User: How does this nanobody sit on its target, a PD-(D/E)XK endonuclease-like domain-containing protein?

Target: MYIPPIVNKYTYVGYNRIEGGPQGRLYSTPSGNLPSVTTILSATSDNEGLKKWREAIGEEKANAITLEATTVGTFMHENLERRLVGDPDHHGGMPIRVLARSMADCIQENAWPKINEVWGQEVPLFYEGLWAGTTDLVGIHDGIPSIMDYKNSRKPKTWEYIENYRLQLAAYAIAHNAMFGTEIDRGVIFICVRKDPQNLQYQEFVIEGTDFEEAKQMWIERVEQFYAQRGDM

Starting nanobody: QWQLVESGGGLVQAGGSLRLSCTASGFTFSSVFAGWYRQTAGNEREWVAFILSSGNTTYADSVKGRFTISRDNAKNTVYLQMNSLKPEDTAVYYCATIDSSSSSFKRYWGQGTPVTVSS

Structure prediction before any mutation:
């Protein structure tokens, strides 16, 4: 299968993650400890639907479903990261690892052929004084500079259900542009849908033009809401 | 169109205080993110503090507890109160804003005001 070339266009320096606490995940950056993009999104989202879902199925079942999604997602990302640098993971007959490799195959077969070059993977980014995060990929997608992220989902997603993903890509683009003087105005979401583990499906969402400008505006509104709720006493 | 004018810099003894001001024209601070950066010779500009449209504030670790950013909407002015100044605070201080109302998200800069903290 095709593997996009790595082009070392920029130097990406890692930052330490600080887990937990009432403020959620933090990153230790040159501008201080900053909340993650996902922490900001979680703190500013309406969680009533999630809360009702957990109540309906019970806490034990909800925790098990969440753990499965997180675990297979982590293994899928690890597989793709290793493949990109020519060190694929051949481990294990455990069913969840076999599934994760199949999901990585799904992404590599369907998403990677449009990736012309990769500037970095697992790219740590921050916007001074406001937020930090790590994006899966930065590079050229379909001939255009883009932020790119892998997702897995039990069910197909719609445009409405990917709002937080769109805002996440916007946050990473704003940060990368501020840090490196780039003009990234496009994001791509690669989704492996695992509703049927024997017949994985692929969804792709390209966010560009007015949709990306809207995502940037919505992201800034979430940042303002987050810091208003936080309150520096 | 958009202009930022800093004032209030100068020479001060270590342990002393200064208050920087930044007055905007062509826009209002209540509609944007605003802040202060500083720069020493031969180095990149370093973020110091932000005040958001909401009025909430953030600070670099090196200045927390010593510096306070505030806003006076009636005067369209942002302030940086700098207390317990150290020689390492010596820099040119720049007022900055982020145009969060436009898709560019560009930072706009003032001309800078020099601050010297003598030991």
């Amino acid at each position: 299968m095709y593997i996009p070339p790595i082009v070392n266009k920029y130097t990406y320096v890692g930052y330490n993650r600080i887990e937990g606490g009432p403020q959620g995940r933090l990153y230790s950056t040159p501008s201080g400890n900053l909340p993650s993009v996902t922490t900001i999104l979680s703190a500013t989202s309406d969680n009533e639907g999630l809360k009702k879902w957990r109540e309906a199925i019970g806490e034990e079942k909800a925790n098990a479903i969440t753990l499965e999604a997180t675990t297979v997602g982590t293994f899928m990302h690890e597989n793709l990261e290793r493949r990109l640098v020519g060190d694929p993971d051949h481990h294990g007959g455990m069913p969840i690892r076999v599934l994760a490799r199949s999901m990585a195959d799904c992404i590599q077969e369907n998403a990677w052929p449009k990736i012309n070059e990769v500037w970095g993977q697992e790219v740590p980014l921050f916007y001074e004084g406001l937020w930090a995060g790590t994006t899966d990929l930065v590079g050229i997608h379909d001939g255009i500079p883009s932020i790119m992220d892998y997702k897995n989902s039990r069910k197909p997603k719609t445009w409405e259900y990917i709002e937080n993903y769109r805002l996440q890509l916007a946050a990473y683009a704003i940060a990368h542009n501020a840090m490196f003087g780039t003009e990234i105005d496009r994001g791509v979401i690669f989704i492996c849908v695992r509703k049927d583990p024997q017949n994985l499906q692929y969804q792709e969402f390209v966010i560009e033009g007015t949709d990306f400008e809207e995502a940037k505006q919505m992201w800034i509104e979430r940042v303002e809401q987050f810091y208003a709720q936080r309150g520096d006493m | 169109q958009w202009q930022l004018v800093e004032s209030g810099g100068g020479l001060v003894q270590a342990g002393g205080s200064l208050r920087l001001s930044c007055t905007a024209s062509g826009f209002t601070f209540s509609s944007v993110f605003a802040g202060w950066y500083r720069q020493t010779a031969g180095n990149e500009r370093e973020w110091v503090a932000f005040i958001l449209s909401s009025g909430n504030t953030t600070y670099a670790d090196s200045v927390k507890g010593r510096f306070t950013i505030s806003r006076d909407n009636a005067k369209n002015t942002v302030y940086l109160q700098m207390n317990s100044l150290k020689p390492e605070d010596t820099a040119v201080y720049y007022c900055a804003t982020i145009d969060s109302s436009s898709s560019s998200f560009k930072r706009y800069w003032g001309q800078g005001t020099p601050v010297t903290v003598s030991s």

Advisor: With each chain numbered sequentially, CDR1 and CDR2 meet the target's helical Ile220, Glu224 and Tyr227 and nearby Leu130. CDR3 sets Phe105 against target Ile174, Lys216 and Ile220, while framework Trp47 covers target Ser31, Glu128 and Gly129. All structures and binding outcomes here come from a predictive model, not from measurement.

User: With that as the template, what does Phe33→Ile + Ser53→Arg + Ser100→Val + Ser103→Gly do?

Advisor: Phe33 lies against target Leu130, Ile220 and Glu224. Ser53 and Ser103 hydrogen-bond to target Glu224 and Glu213 respectively, and Ser100 grazes Ile220. Predicted affinity increases, and this mutant becomes the template. Arg53 forms a salt bridge with target Glu224, Ile33 and Val100 rest on Ile220, and Val100's backbone bonds to Gln217. Charge pairing and nonpolar packing may both contribute, but no replacement is tested alone.

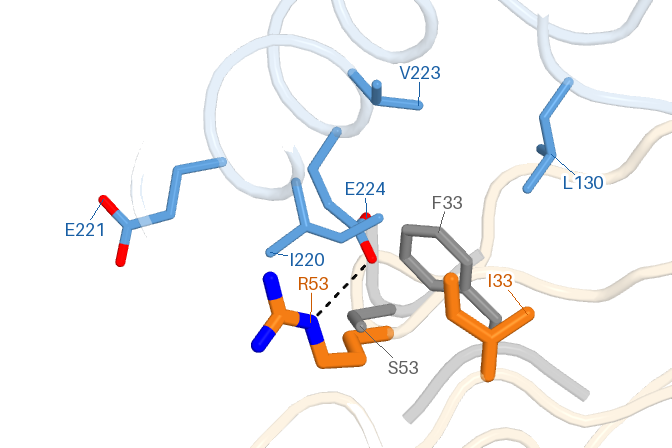
Phe33→Ile + Ser53→Arg, with old side chains gray, new ones orange, and target residues including Ile220 and Glu224 blue. Dashes in these pictures mark polar contacts in a single prediction; some don't hold up in repeat predictions, and the text doesn't count them.

User: And Leu52→Arg + Tyr59→Phe + Ile98→Asp + Arg107→Tyr?

Advisor: Leu52 contacts target Leu130, Glu224 and Tyr227, and Ile98 meets Tyr127. Tyr59 brushes target Ser31, and Arg107 skims Tyr127 and Ala178. Computed binding goes down sharply, and no reliable pose emerges. Putting charges at nonpolar packing positions is a plausible cause.

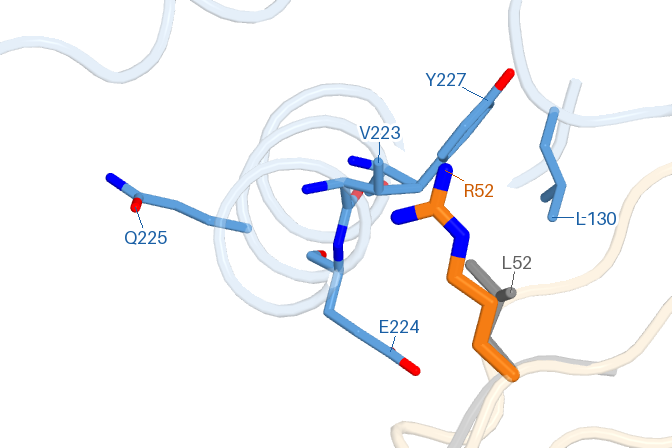
Leu52→Arg laid onto the template's pose, near target Leu130, Glu224 and Tyr227.

User: What about Ile33→Phe + Arg53→Ser + Thr58→Val + Phe105→Trp?

Advisor: Ile33 touches target Ile220, Arg53 pairs with Glu224, Thr58 meets Tyr227 and bonds to Gly129's backbone, and Phe105 covers Ile174 and Ile220. This is expected to be a far weaker binder. Its placement is uncertain, so blaming the removed charge or hydroxyl, or the larger ring, is conjecture.

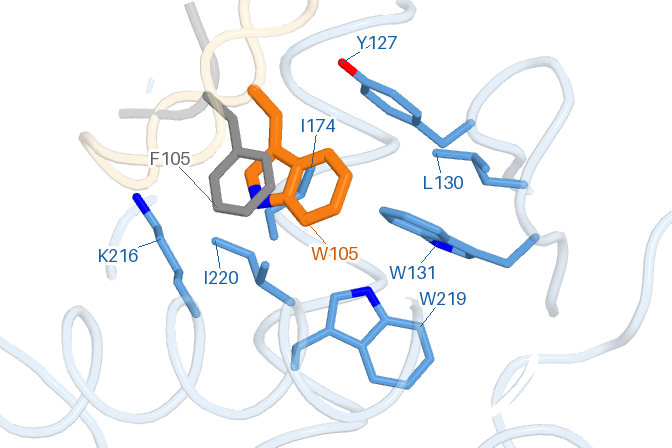
Phe105→Trp among target Tyr127, Trp131, Ile174 and Ile220.

User: What does Arg107→Met do?

Advisor: Arg107 pairs with target Glu128 in the starting design, but in the template only grazes Tyr127 and Ala178. The replacement is predicted to boost binding and is carried forward. Met107 just reaches target Tyr127, while Arg53 gains a salt bridge to Glu221 and Phe50 loses contact with Glu128. The benefit may be indirect.

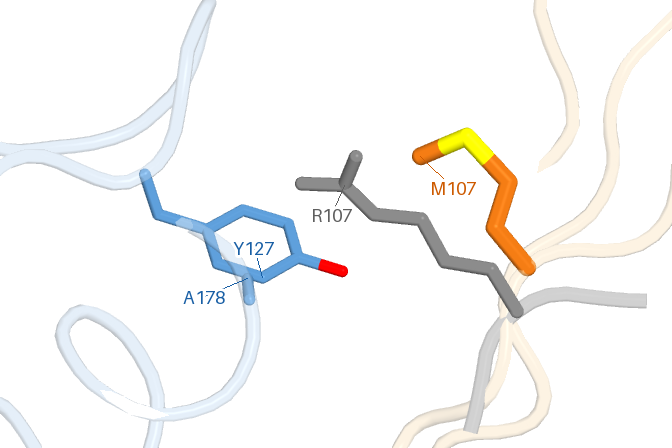
Arg107→Met beside target Tyr127 and Ala178.

User: And Phe50→Gly?

Advisor: Phe50 lies over target Gly129 and Leu130. Predicted affinity decreases greatly. Glycine makes no lasting contact, and bonds elsewhere disappear, including Arg53's to target Glu221 and Asp61's to target Ser31. The ring probably both covers nonpolar surface and steadies the wider interface.

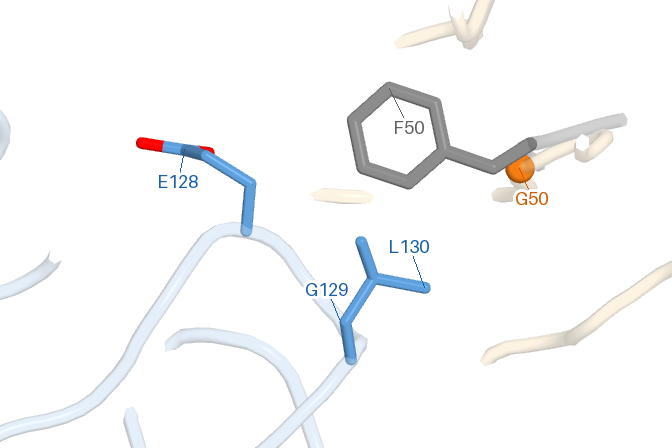
Phe50→Gly beside target Glu128, Gly129 and Leu130.

User: How does Phe50→Asn + Leu52→Arg + Asn56→Phe + Phe105→Trp fare?

Advisor: Phe50 covers target Gly129 and Leu130, Leu52 and Asn56 share Tyr227, and Phe105 meets Ile174, Lys216 and Ile220. Computed binding goes down. The nanobody docks differently, with Arg52 bonding to target Thr44 and Gln225 near the like-charged Arg222, Phe56 on target Asp46, and Trp105 on Tyr227. Losing CDR2's nonpolar side chains may undo the original fit.

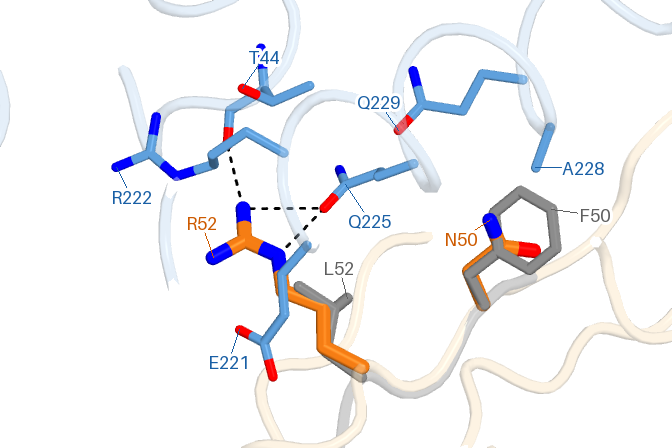
Leu52→Arg + Phe50→Asn near target Thr44, Arg222 and Gln225, with the template laid onto the mutant's pose.

User: What about Arg53→His?

Advisor: Arg53 forms salt bridges with target Glu221 and Glu224. The replacement is expected to hurt badly. Histidine still hydrogen-bonds to Glu224 and rests against it, but the salt bridges vanish. These acidic residues probably favor arginine's reach and charge over a shorter, mostly neutral ring.

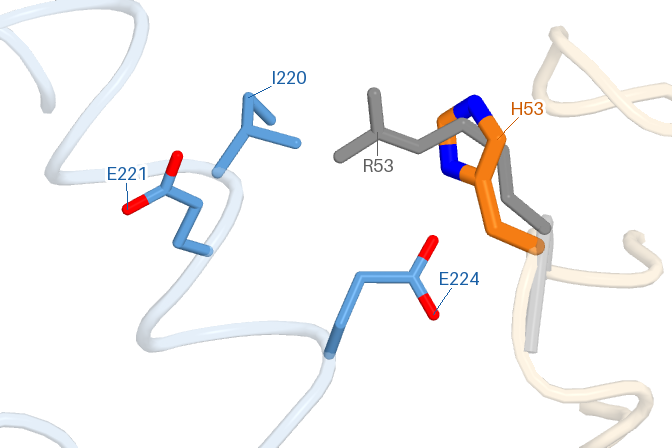
Arg53→His facing target Ile220, Glu221 and Glu224.

User: And Asn56→Gly?

Advisor: Asn56 leans on target Tyr227. Predicted affinity increases greatly, making this mutant the template. Gly56 only skims target Tyr227 and Ala228, but nearby Ser54 gains a hydrogen bond to the backbone of target Glu224. Glycine permits unusual backbone angles, which may let CDR2 settle more comfortably against the helix.

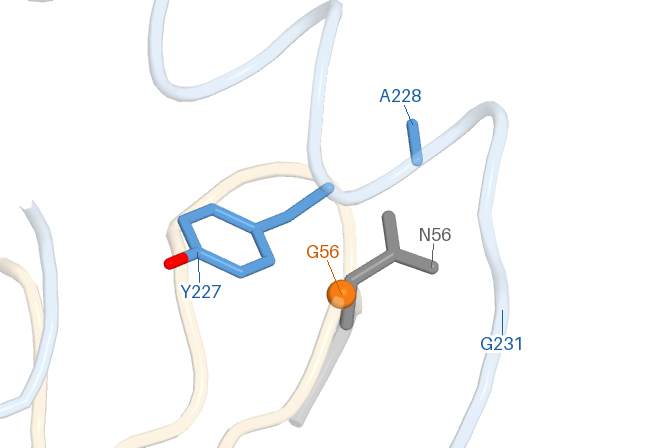
Asn56→Gly beside target Tyr227, Ala228 and Gly231.

User: What happens with Tyr59→Arg?

Advisor: Tyr59 lightly brushes target Asp232. Computed binding is about unchanged, so the template stays. Arg59 forms a salt bridge with Asp232, and binder Lys64 bonds to target Met233's backbone. The cost of shedding water may offset these polar contacts.

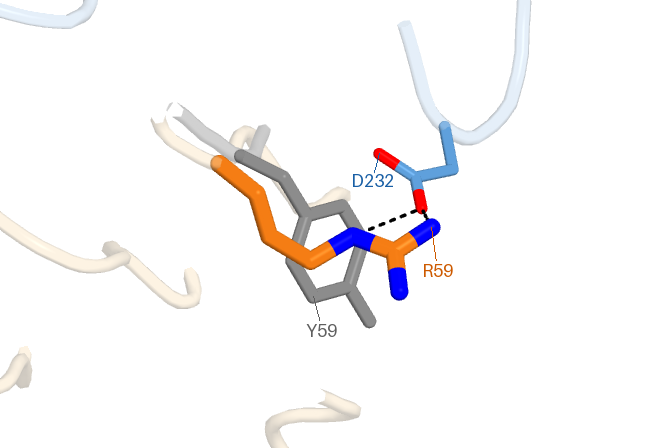
Tyr59→Arg beside target Asp232.

User: And Ile98→Met?

Advisor: Ile98 sits against target Tyr127. The replacement is predicted to diminish binding. Methionine keeps that contact, Phe105 also reaches Tyr127, and Ser101's backbone bonds to target Gln217, so the contacts don't explain the loss. Isoleucine's stiffer, branched shape may fit better.

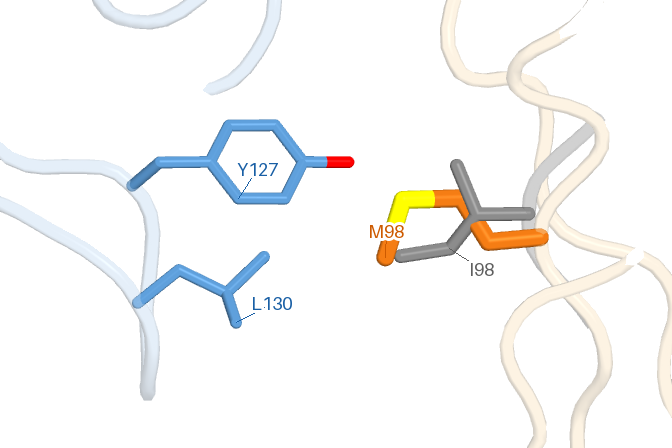
Ile98→Met near target Tyr127 and Leu130.

User: How about Tyr59→Ser?

Advisor: Again, Tyr59 has only a glancing contact with target Asp232. Predicted affinity holds roughly steady, and the template keeps tyrosine. Ser59 hydrogen-bonds to Asp232 through both backbone and side chain. As with arginine, extra bonds to this target loop seem to add little.

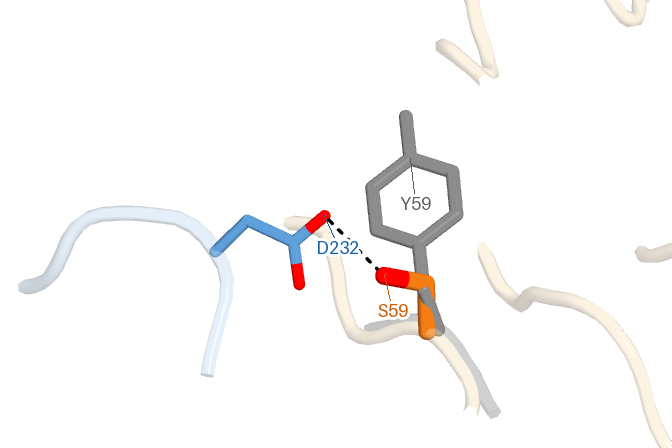
Tyr59→Ser beside target Asp232.

User: What about Thr58→Val + Ser104→Gly + Phe105→Trp + Met107→Arg?

Advisor: Thr58 bonds to target Gly129 and touches Tyr227, Ser104 has no stable partner, Phe105 covers Ile174, Lys216 and Ile220, and Met107 grazes Tyr127. This mutant is expected to be a weaker binder. Trp105 adds target Tyr127 and Trp131 but leaves Lys216. Val58 cannot bond to Gly129, and Asp61 loses its backbone bond to target Ser31. Those losses may outweigh the new packing.

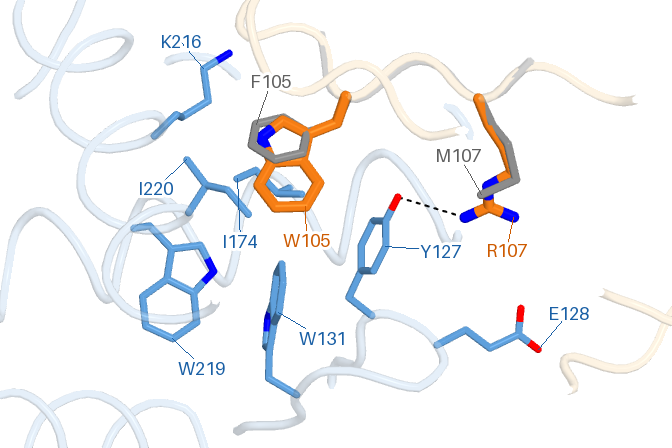
Phe105→Trp + Met107→Arg among target Tyr127, Glu128, Trp131 and Ile174.

User: And Phe50→Trp + Ser54→Asp + Gly56→Glu + Phe105→Asn?

Advisor: Phe50 and Phe105 cover the target patches around Leu130 and Ile174, Ser54 bonds to Glu224, and Gly56 skims Tyr227 and Ala228. Computed binding goes down steeply, with no trustworthy pose. Possible causes include new acids near target Glu224, crowding at position 50 and the loss of Phe105's ring.

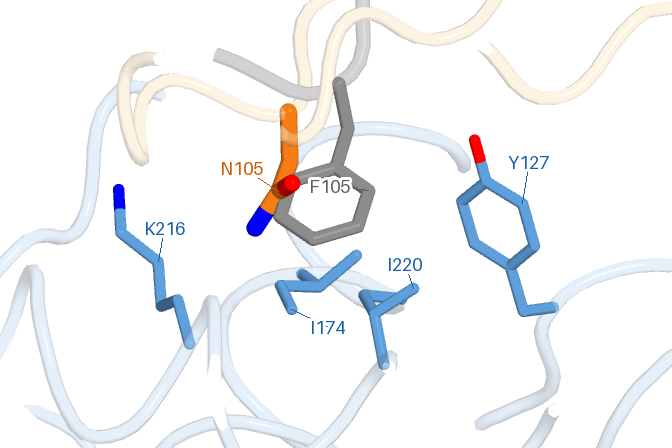
Phe105→Asn with target Tyr127, Ile174, Lys216 and Ile220.

User: What does Tyr59→Phe + Val100→Thr + Ser101→Phe + Phe105→Ile do?

Advisor: Tyr59 and Ser101 brush target Asp232 and Gln217 respectively. Val100 bonds to Gln217 and shares Ile220 with Phe105, which also meets Ile174 and Lys216. The combination is expected to hurt considerably. Phe59 settles on target Asp232, but Thr100 lacks the Gln217 bond and Ile105 retains only Ile174. CDR3 probably loses some hold on the helix.

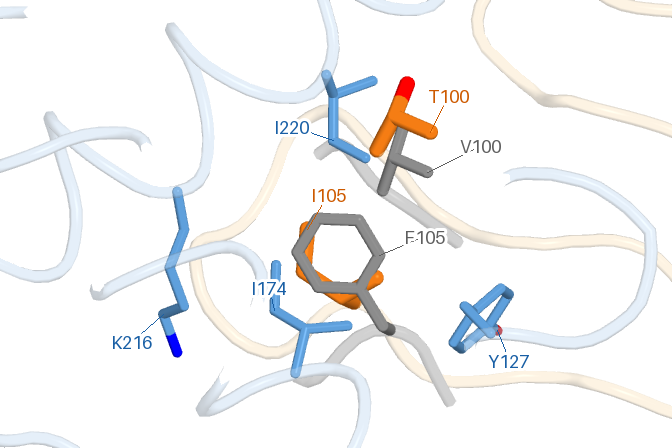
Phe105→Ile + Val100→Thr near target Ile174, Lys216 and Ile220.

User: And Ser102→Asp?

Advisor: Ser102 scarcely reaches target Glu213. Computed binding stays about level, and the template is unchanged. Aspartate only grazes target Glu213 and Gln217, probably too loosely for its charge to matter.

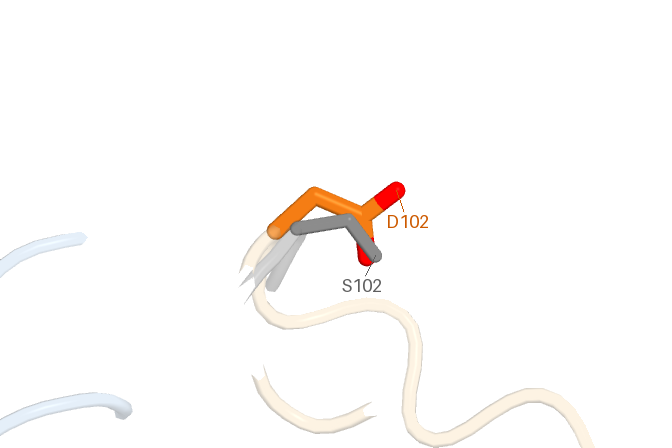
Ser102→Asp, with no target residue close enough to draw.

User: How does Leu52→Thr + Ser54→Ile + Tyr59→Ser + Phe105→Ala fare?

Advisor: Leu52 nestles among target Leu130, Val223, Glu224 and Tyr227. Ser54 bonds to Glu224, Tyr59 brushes Asp232, and Phe105 covers Ile174, Lys216 and Ile220. Predicted affinity decreases sharply. Thr52 keeps only target Glu224, Ile54 trades its bonds for contact with Ala228, and Ala105 makes just a backbone bond to Tyr127. Arg53, Thr58 and Asp61 also lose bonds, suggesting that the whole interface loosens.

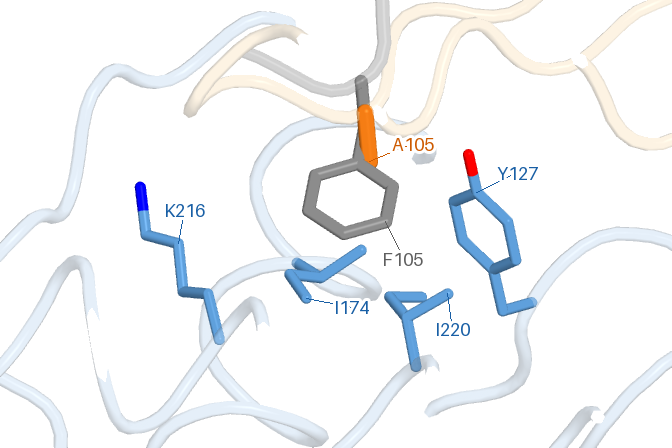
Phe105→Ala with target Tyr127, Ile174, Lys216 and Ile220.

User: What about Ser54→Arg + Thr57→Asn + Ile98→Glu + Gly103→Asp?

Advisor: Ser54 bonds to target Glu224, Thr57 skims Tyr227, Gly231 and Asp232, Ile98 rests on Tyr127, and Gly103's backbone bonds to Lys216. The set is predicted to diminish binding greatly. Without a dependable pose the cause is unclear, though bulk at position 54 or charge at 98 could disrupt the fit.

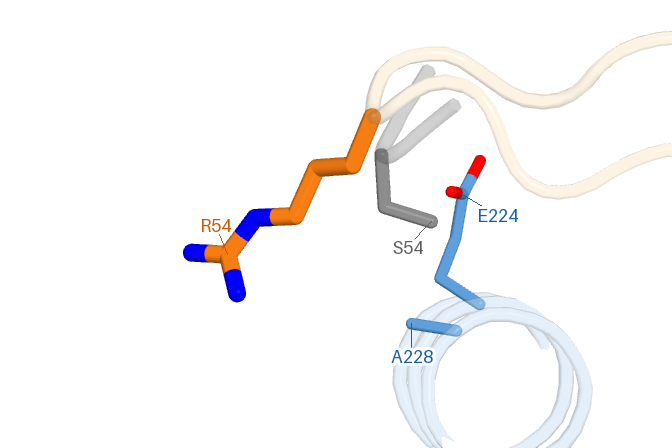
Ser54→Arg laid onto the template's pose, near target Glu224 and Ala228.

User: Which design comes out best overall?

Advisor: The template carrying Phe33→Ile + Ser53→Arg + Asn56→Gly + Ser100→Val + Ser103→Gly + Arg107→Met. It is expected to be a far stronger binder than the start, and its interface is modelled with confidence.

Its sequence: QWQLVESGGGLVQAGGSLRLSCTASGFTFSSVIAGWYRQTAGNEREWVAFILRSGGTTYADSVKGRFTISRDNAKNTVYLQMNSLKPEDTAVYYCATIDVSSGSFKMYWGQGTPVTVSS

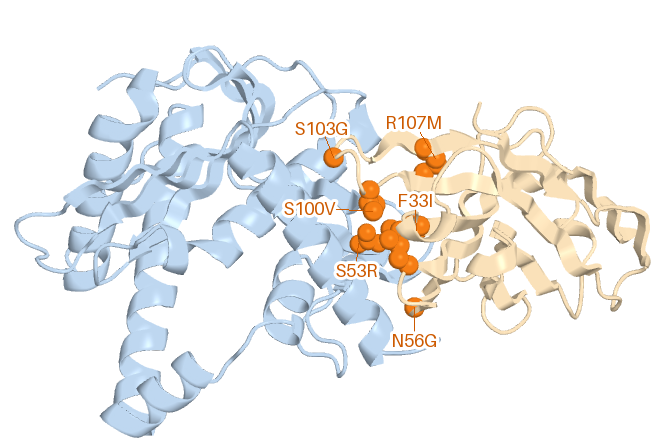
The whole final complex, with the target pale blue, the binder pale orange and side chains that differ from the start as orange spheres.

User: So what does this target want from a binder?

Advisor: The predictions favor nonpolar packing beside a positive charge. Single replacements support Phe50 over target Gly129 and Leu130, branched Ile98 against Tyr127, and Arg53 pairing with Glu221 and Glu224. They also favor glycine at binder position 56 and methionine over arginine at 107.

Combined replacements suggest, less directly, keeping Leu52 between target Leu130 and Tyr227, Phe105 on Ile174 and Ile220, Val100 on Ile220, and the small hydrogen-bonding side chains of Ser54 and Thr58. Binder positions 59 and 102 tolerate the single replacements tried, without a clear predicted gain.

Avoid stripping the ring from position 50 or the charge from 53. Be wary, too, of charging 52 or 98 or replacing Phe105, since computed binding goes down in every combination that does so.